Biochemist: The site on this Halobacterial output domain-containing protein mixes glutamates, nonpolar side chains and the edge of a strand. A binder has to cover the greasy parts and satisfy backbone hydrogen bonds without burying an unpaired charge. Ours is an 88-residue minibinder.

The target sequence: MSDEPESEIIHRQIDTDQPEPATEVAEIVADIEGKDSTEISNLWECTDEVLQHLFSNPPNAEAQMQVEFSYESYRITVEQDGTTEFIKTE

The starting binder: MKKIEKEIEKLIKELKEKMEKYNIEGELKYDKKKKEIILEVDILGKINSEEEAKKEYKKLSEFVKILIKIAKLDKNYKVIFKFELKKN

Co-folded model of the target and the binder:
Amino acid sequence: MSDEPESEIIHRQIDTDQPEPATEVAEIVADIEGKDSTEISNLWECTDEVLQHLFSNPPNAEAQMQVEFSYESYRITVEQDGTTEFIKTE
Amino acid sequence: MKKIEKEIEKLIKELKEKMEKYNIEGELKYDKKKKEIILEVDILGKINSEEEAKKEYKKLSEFVKILIKIAKLDKNYKVIFKFELKKN
């Protein structure tokens, strides 16, 4: 059993059929950190618009578009199908 | 099709012009042989508050809209939008 989270890649699936995908991202980060979602920084307005564009009018299903950003000491990569990786950066 | 690549080149030029217009620091990698486009936008050092970052987020939307257009033109392109909002 490993207790070294800094090498851990956390995988989550974001629901692409919803109006607030950035809120889901923030909730996942809060869950990982053991915090209430109101205790972490407000990312969701700017990222929500970016993710909404990616999900609501996506390229062909076989296309390879992704969005990558940093949030609350995590590097987050979101693919067009909602597959998401969280990598702790410190 | 040659017309598709010409359209992609026009959209790449539009990305470069918007980066300059908005004084956005970053890198745009366009590799026609690998069919790879990576736009990285760094706002470090220019915006030191979350409120200032929120005012700039509409500019991020303009970038992602253009990148989506490129991805729709040729599904074989790998398109990555990287952005970062970092206080001080």

Structural biologist: Every structure and effect on binding here is computed, not measured. The binder's second helix lies across the target's V50, H53 and M65, while its third strand pairs with the target's backbone at Q64, Q66 and E68. Replacements are always in the binder, and the parent sequence is the best design so far.

Biochemist: Binder Y77, in a loop, grazes target Q64, and K82, on the strand, rests against target E68. What does Y77H+K82Y do to binding?

Structural biologist: It weakens predicted binding. The histidine skims target A63 and the tyrosine still meets E68, but the binder's K75 loses its salt bridge to target E62. Removing a positive charge beside E68 may hurt, though neither replacement is isolated.

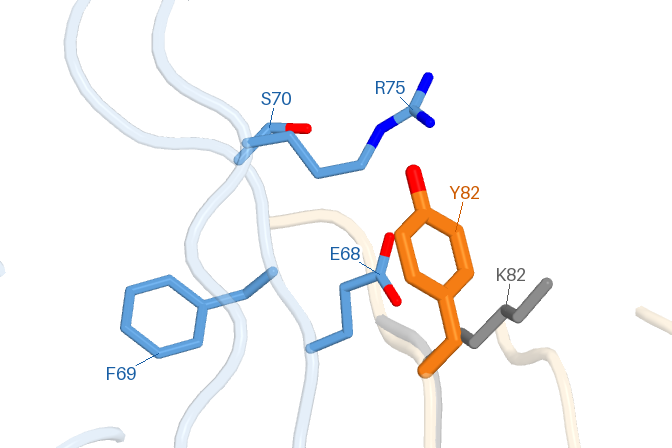
K82Y beside target E68, F69, S70 and R75, with the old side chain gray, the new one orange and target residues blue. Throughout, dashed lines are the polar contacts of just the one model drawn; the discussion ignores those that don't recur across predictions.

Biochemist: Binder K46 has no lasting contact, and Y77 only brushes target Q64. Verdict on K46E+Y77L?

Structural biologist: Neutral, by prediction. The glutamate finds no partner, and the leucine brushes Q64 as the tyrosine does. Both loop positions seem peripheral.

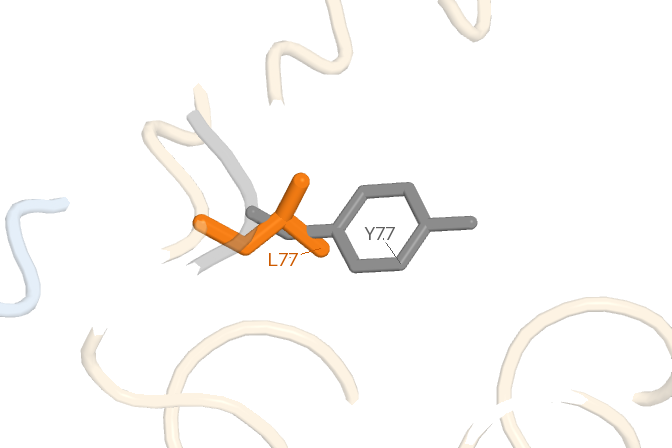
Y77L, with no target residue near enough to be drawn.

Biochemist: On the binder's strand, F81 touches target V50 and K82 touches target E68. Is F81I+K82M harmful or helpful?

Structural biologist: Harmful, in the model. The isoleucine keeps the backbone pairing but meets target V67 instead of V50, and the methionine stays against E68. Binder V64 also loses target V50 and H53. The aromatic ring may brace that packing, or the missing lysine charge may matter.

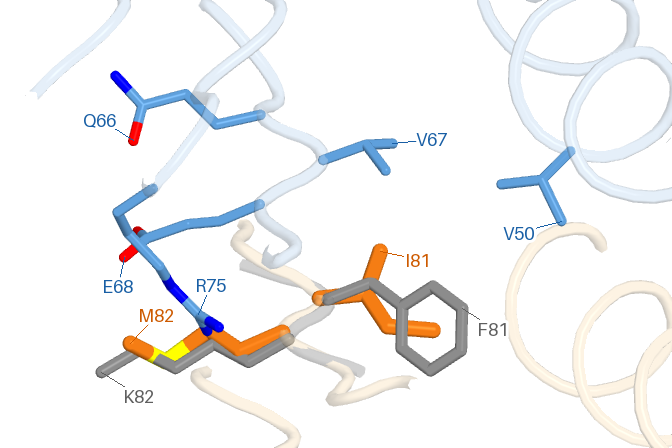
F81I+K82M with target V50, Q66, V67, E68 and R75.

Biochemist: Binder V79 lies against target M65 and pairs with the Q64 and Q66 backbone, while binder E84 forms a salt bridge with target R75. Does V79T+E84N hold the target more firmly than the parent sequence?

Structural biologist: No, it is expected to hold about as firmly. Threonine, branched like valine, keeps M65 and the Q66 hydrogen bond. The Q64 bond and the salt bridge disappear, suggesting that neither is essential.

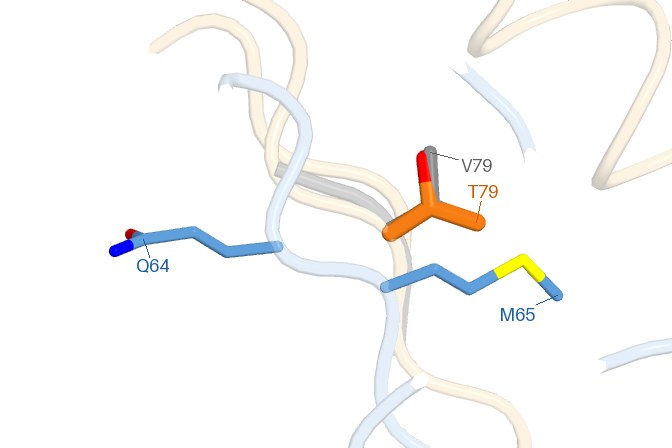
V79T next to target Q64 and M65.

Biochemist: In the binder's helix, E50 just reaches target N42 and K65 lies along target H53. Does E50Y+K65Y improve binding?

Structural biologist: No, the prediction is roughly neutral. Binder Y50 hydrogen-bonds to target E45 and touches C46, but binder Y65 only skims H53, and binder F81 loses target V50. Gains and losses may cancel.

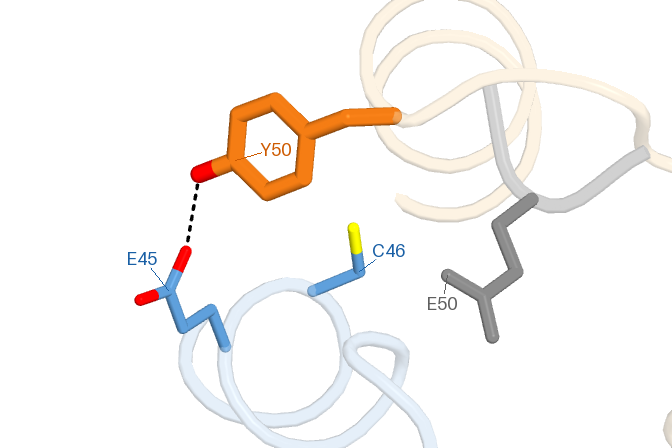
E50Y near target E45 and C46, with the old binder laid onto the new pose.

Biochemist: Binder V64 sits against target V50 and H53, and E84 has its salt bridge to target R75. What does V64I+E84K do?

Structural biologist: Nothing notable; computed binding holds steady. The larger isoleucine adds target M65, while the lysine has no stable partner. Even charge reversal is tolerated at 84, although better helix packing could mask a cost.

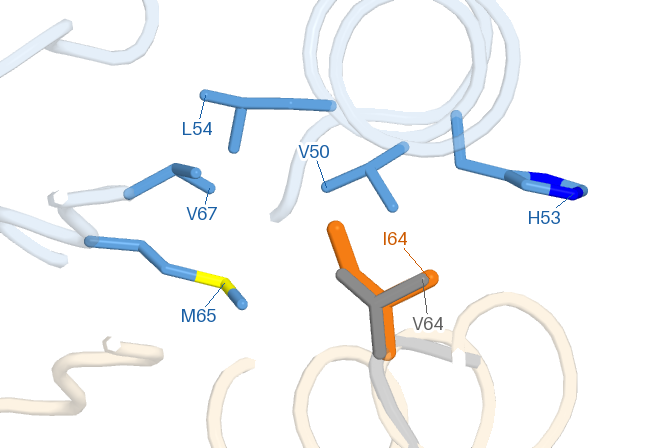
V64I among target V50, H53, L54, M65 and V67.

Biochemist: Binder L60 contacts target V50, and A71, further along the helix, contacts target P59 and M65. Verdict on L60Y+A71Q?

Structural biologist: Detrimental, as predicted. The tyrosine hardly reaches V50, the glutamine shifts to target A63, and binder V64 loses V50 too. Larger, more polar side chains probably fit this nonpolar surface poorly, but either could be responsible.

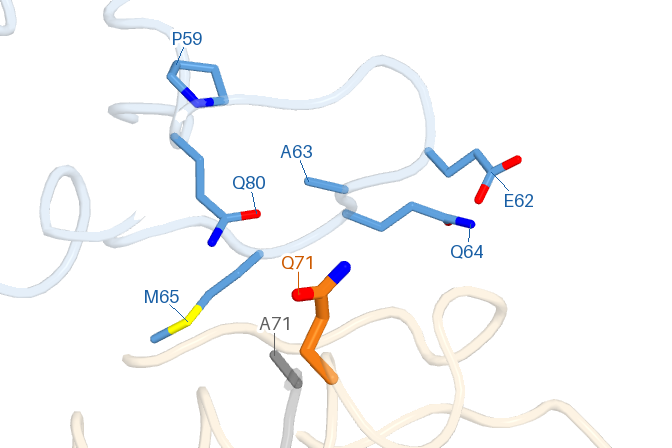
A71Q with target P59, E62, A63, Q64, M65 and Q80.

Biochemist: Binder I68 touches target H53 and M65, and N76 grazes target Q64. Is I68V+N76L harmful or helpful?

Structural biologist: Neither; it is modelled as roughly neutral. Valine keeps M65 but lets go of H53, and the leucine makes no lasting contact. A slightly smaller nonpolar residue apparently suffices at binder position 68.

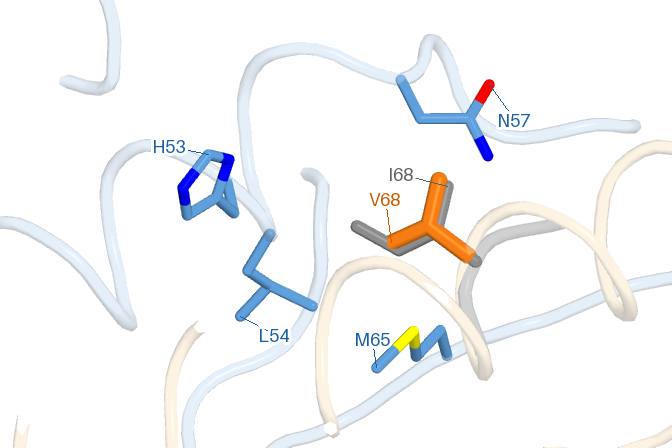
I68V beside target H53, L54, N57 and M65.

Biochemist: Binder Y77 skims target Q64, while F83 nestles against target V50, V67 and F69. Does Y77H+F83K bind more firmly than the parent sequence?

Structural biologist: No, less firmly, the prediction says. The histidine brushes target A63. The lysine keeps the backbone bond to target E68 and adds a backbone-mediated one to target R75, but the ring's packing is gone. Putting a charge at that greasy patch is the likelier cause.

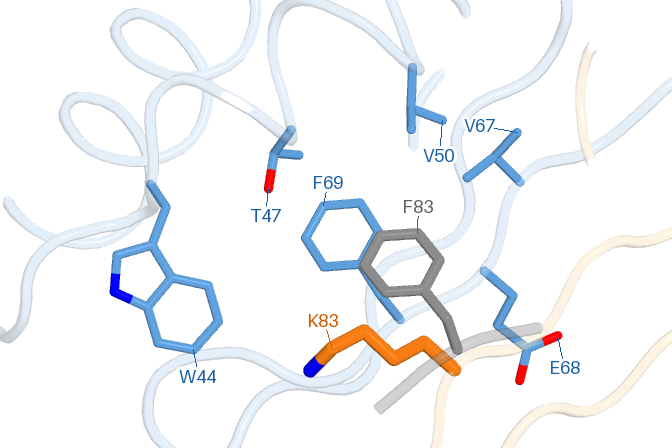
F83K with target W44, T47, V50, V67, E68 and F69.

Biochemist: Binder L67 only just meets target M65, and E84 pairs with target R75. Does L67W+E84S improve binding?

Structural biologist: No, it makes predicted binding far worse. Tryptophan reaches target M65, Q66 and V67, and the serine has no partner. Binder V79 loses M65 and its Q64 hydrogen bond, and binder K65 loses target H53. Since other designs tolerate losing E84, I suspect the bulky indole wedges the surfaces apart.

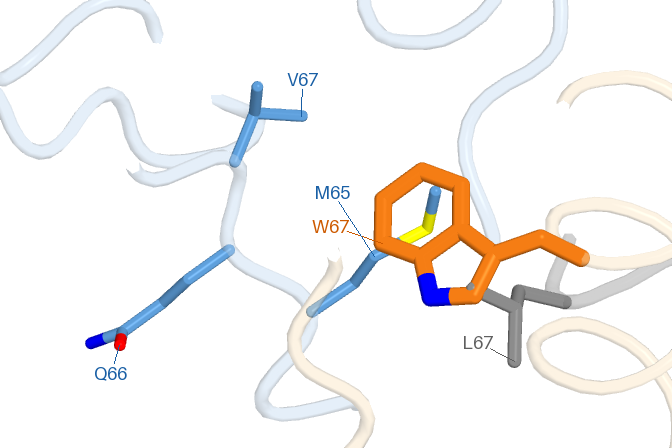
L67W against target M65, Q66 and V67.

Biochemist: In the binder's loop, K75 bridges to target E62 and touches A63, while N76 grazes target Q64. What does K75P+N76K do?

Structural biologist: It strengthens predicted binding, and this design becomes the parent sequence. Proline gives up the salt bridge but fits against target N60, E62 and A63, with the new lysine lightly touching E62. The ring may stiffen the loop while the lysine keeps a positive charge nearby; their contributions aren't separated.

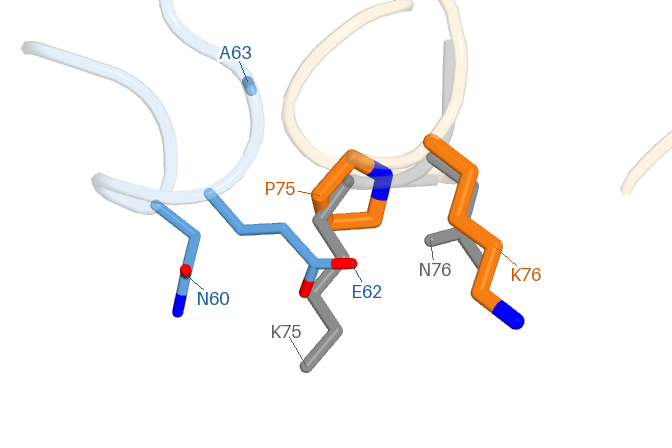
K75P+N76K alongside target N60, E62 and A63.

Biochemist: Binder I47 has no lasting contact, and V64 meets target V50 and H53. Verdict on I47V+V64I?

Structural biologist: Beneficial in the model, so both carry forward into the parent sequence. The valine stays off the target, and the isoleucine again adds target M65. Binder L85 also moves from target W44 to L43, T47 and F69. Fuller nonpolar packing plausibly explains the gain, but V64I is neutral when paired with E84K, so I can't credit it alone.

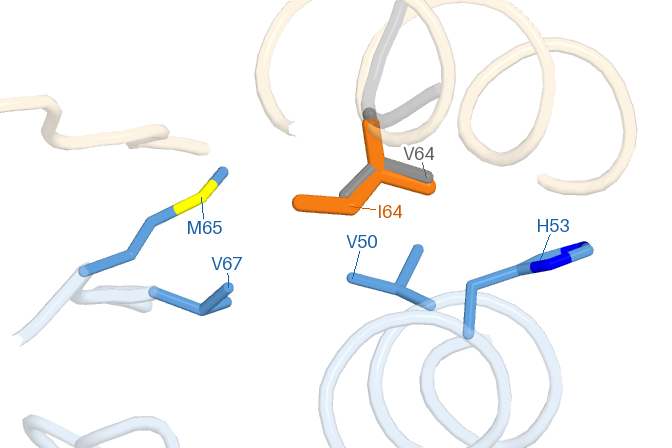
V64I with target V50, H53, M65 and V67.

Biochemist: Binder F83 now contacts target T47, V67 and F69. Binder L85 contacts target L43, T47, F69 and Y71, with a backbone bond to S70. Is F83N+L85R harmful or helpful?

Structural biologist: Harmful, by prediction. Asparagine keeps only the backbone bond to target E68, and arginine finds no stable contact. Binder K54 also loses its salt bridge to target E45. Polar side chains seem poor cover for this largely hydrophobic patch.

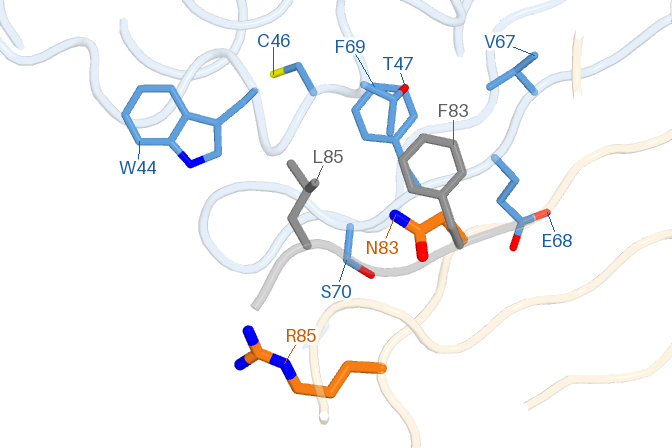
F83N+L85R with target W44, C46, T47, V67, E68, F69 and S70.

Biochemist: Binder P75 lies against target N60, E62 and A63, and L85 sits in that same hydrophobic patch. Does P75L+L85F hold on more firmly than the parent sequence?

Structural biologist: No, the computed hold is weaker. The new leucine retains only N60. Phenylalanine touches target L43 and W44 but loses T47, F69, Y71 and the S70 bond. Both are nonpolar, so shape probably matters at one or both positions.

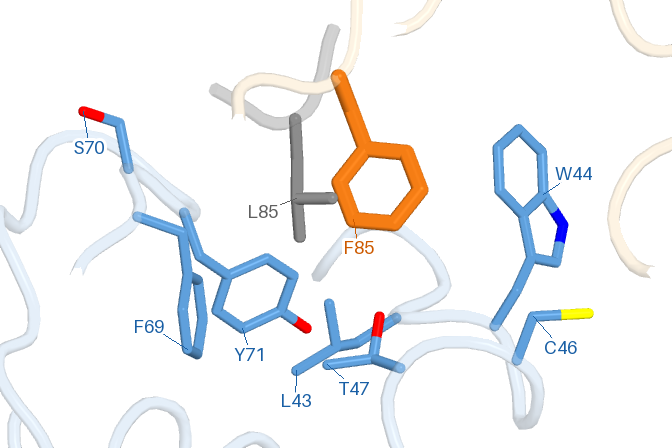
L85F with target L43, W44, C46, T47, F69, S70 and Y71.

Biochemist: Binder E84 now rests on target S70, next to L85 with its packing and backbone bond. Does E84S+L85G improve binding?

Structural biologist: No, predicted binding gets worse. Serine scarcely touches S70, glycine makes no lasting contact, and binder E50 ends up near the like-charged target E45. Given the earlier tolerance at 84, losing the leucine is the likelier cause.

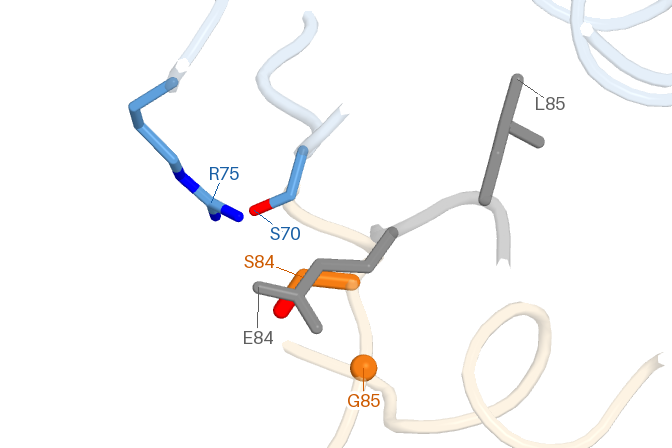
E84S+L85G near target S70 and R75, with the old binder laid onto the new pose.

Biochemist: Binder F81 now engages only through backbone bonds to target Q66 and E68, and K82 still leans on E68. What does F81Q+K82N do?

Structural biologist: It weakens modelled binding. Those contacts persist, and the asparagine even adds a hydrogen bond to target R75, so the contacts don't explain it. Every design replacing K82 fares worse, which hints at its charge, but F81 may also support the binder's fold.

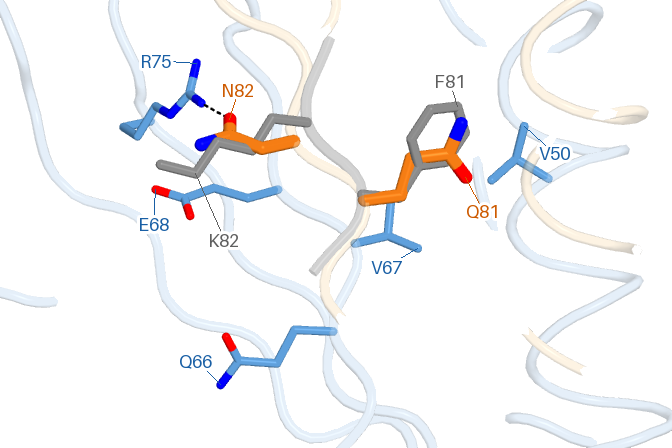
F81Q+K82N with target V50, Q66, V67, E68 and R75.

Biochemist: Binder E50 touches target L43, and K87 has no regular partner. Verdict on E50A+K87S?

Structural biologist: Neutral, as computed, so the parent sequence stays. Alanine drops the contact and serine brushes L43. Both positions appear to lie at the rim.

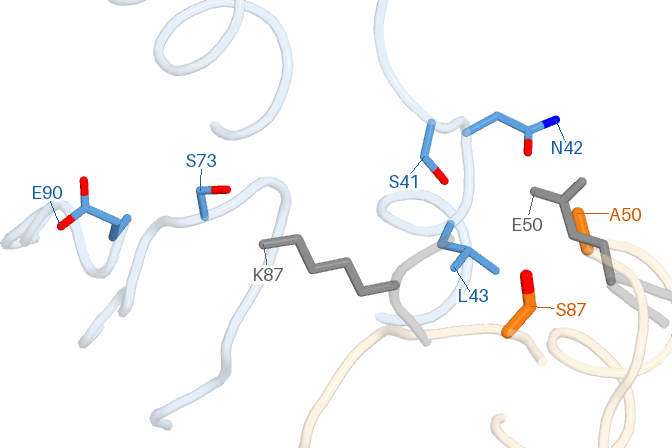
E50A+K87S with target S41, N42, L43, S73 and E90.

Biochemist: Which design comes out best overall?

Structural biologist: The one carrying I47V+V64I+K75P+N76K, which has a confidently modelled interface and is predicted to bind better than the start.

Its sequence: MKKIEKEIEKLIKELKEKMEKYNIEGELKYDKKKKEIILEVDILGKVNSEEEAKKEYKKLSEFIKILIKIAKLDPKYKVIFKFELKKN

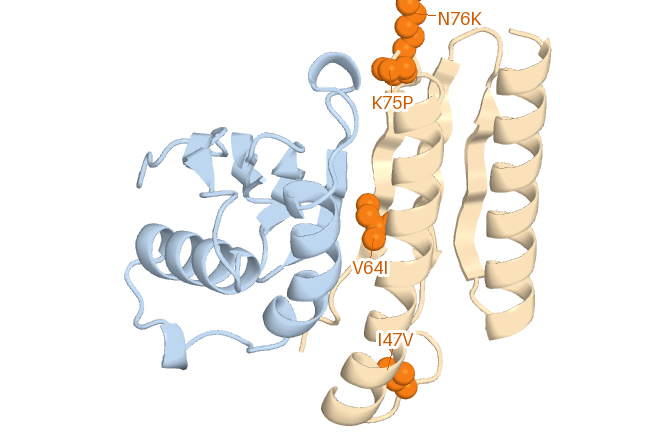
The whole final complex, with the target pale blue, the binder pale orange and side chains that differ from the start as orange spheres.

Biochemist: So what does this target want from a binder?

Structural biologist: The predictions favor a binder strand that pairs with the target's backbone at Q66, E68 and S70, backed by well-fitted nonpolar side chains. Binder F83 and L85 cover the patch around target T47 and F69. On the helix, they favor aliphatic residues at 60, 64 and 68 over target V50, H53 and M65, with a small one at 71. In the loop, they favor P75 with K76 beside target E62. Binder F81 and K82 are worth keeping, though their roles remain entangled.

Binder positions 50 and 84 look permissive, and the starting salt bridges appear dispensable. Avoid polar residues at 83 and 85, glycine or an aromatic ring at 85, and a bulky ring at 67, where extra contact accompanies a large predicted loss. Most of these readings come from paired replacements, so they are inferences.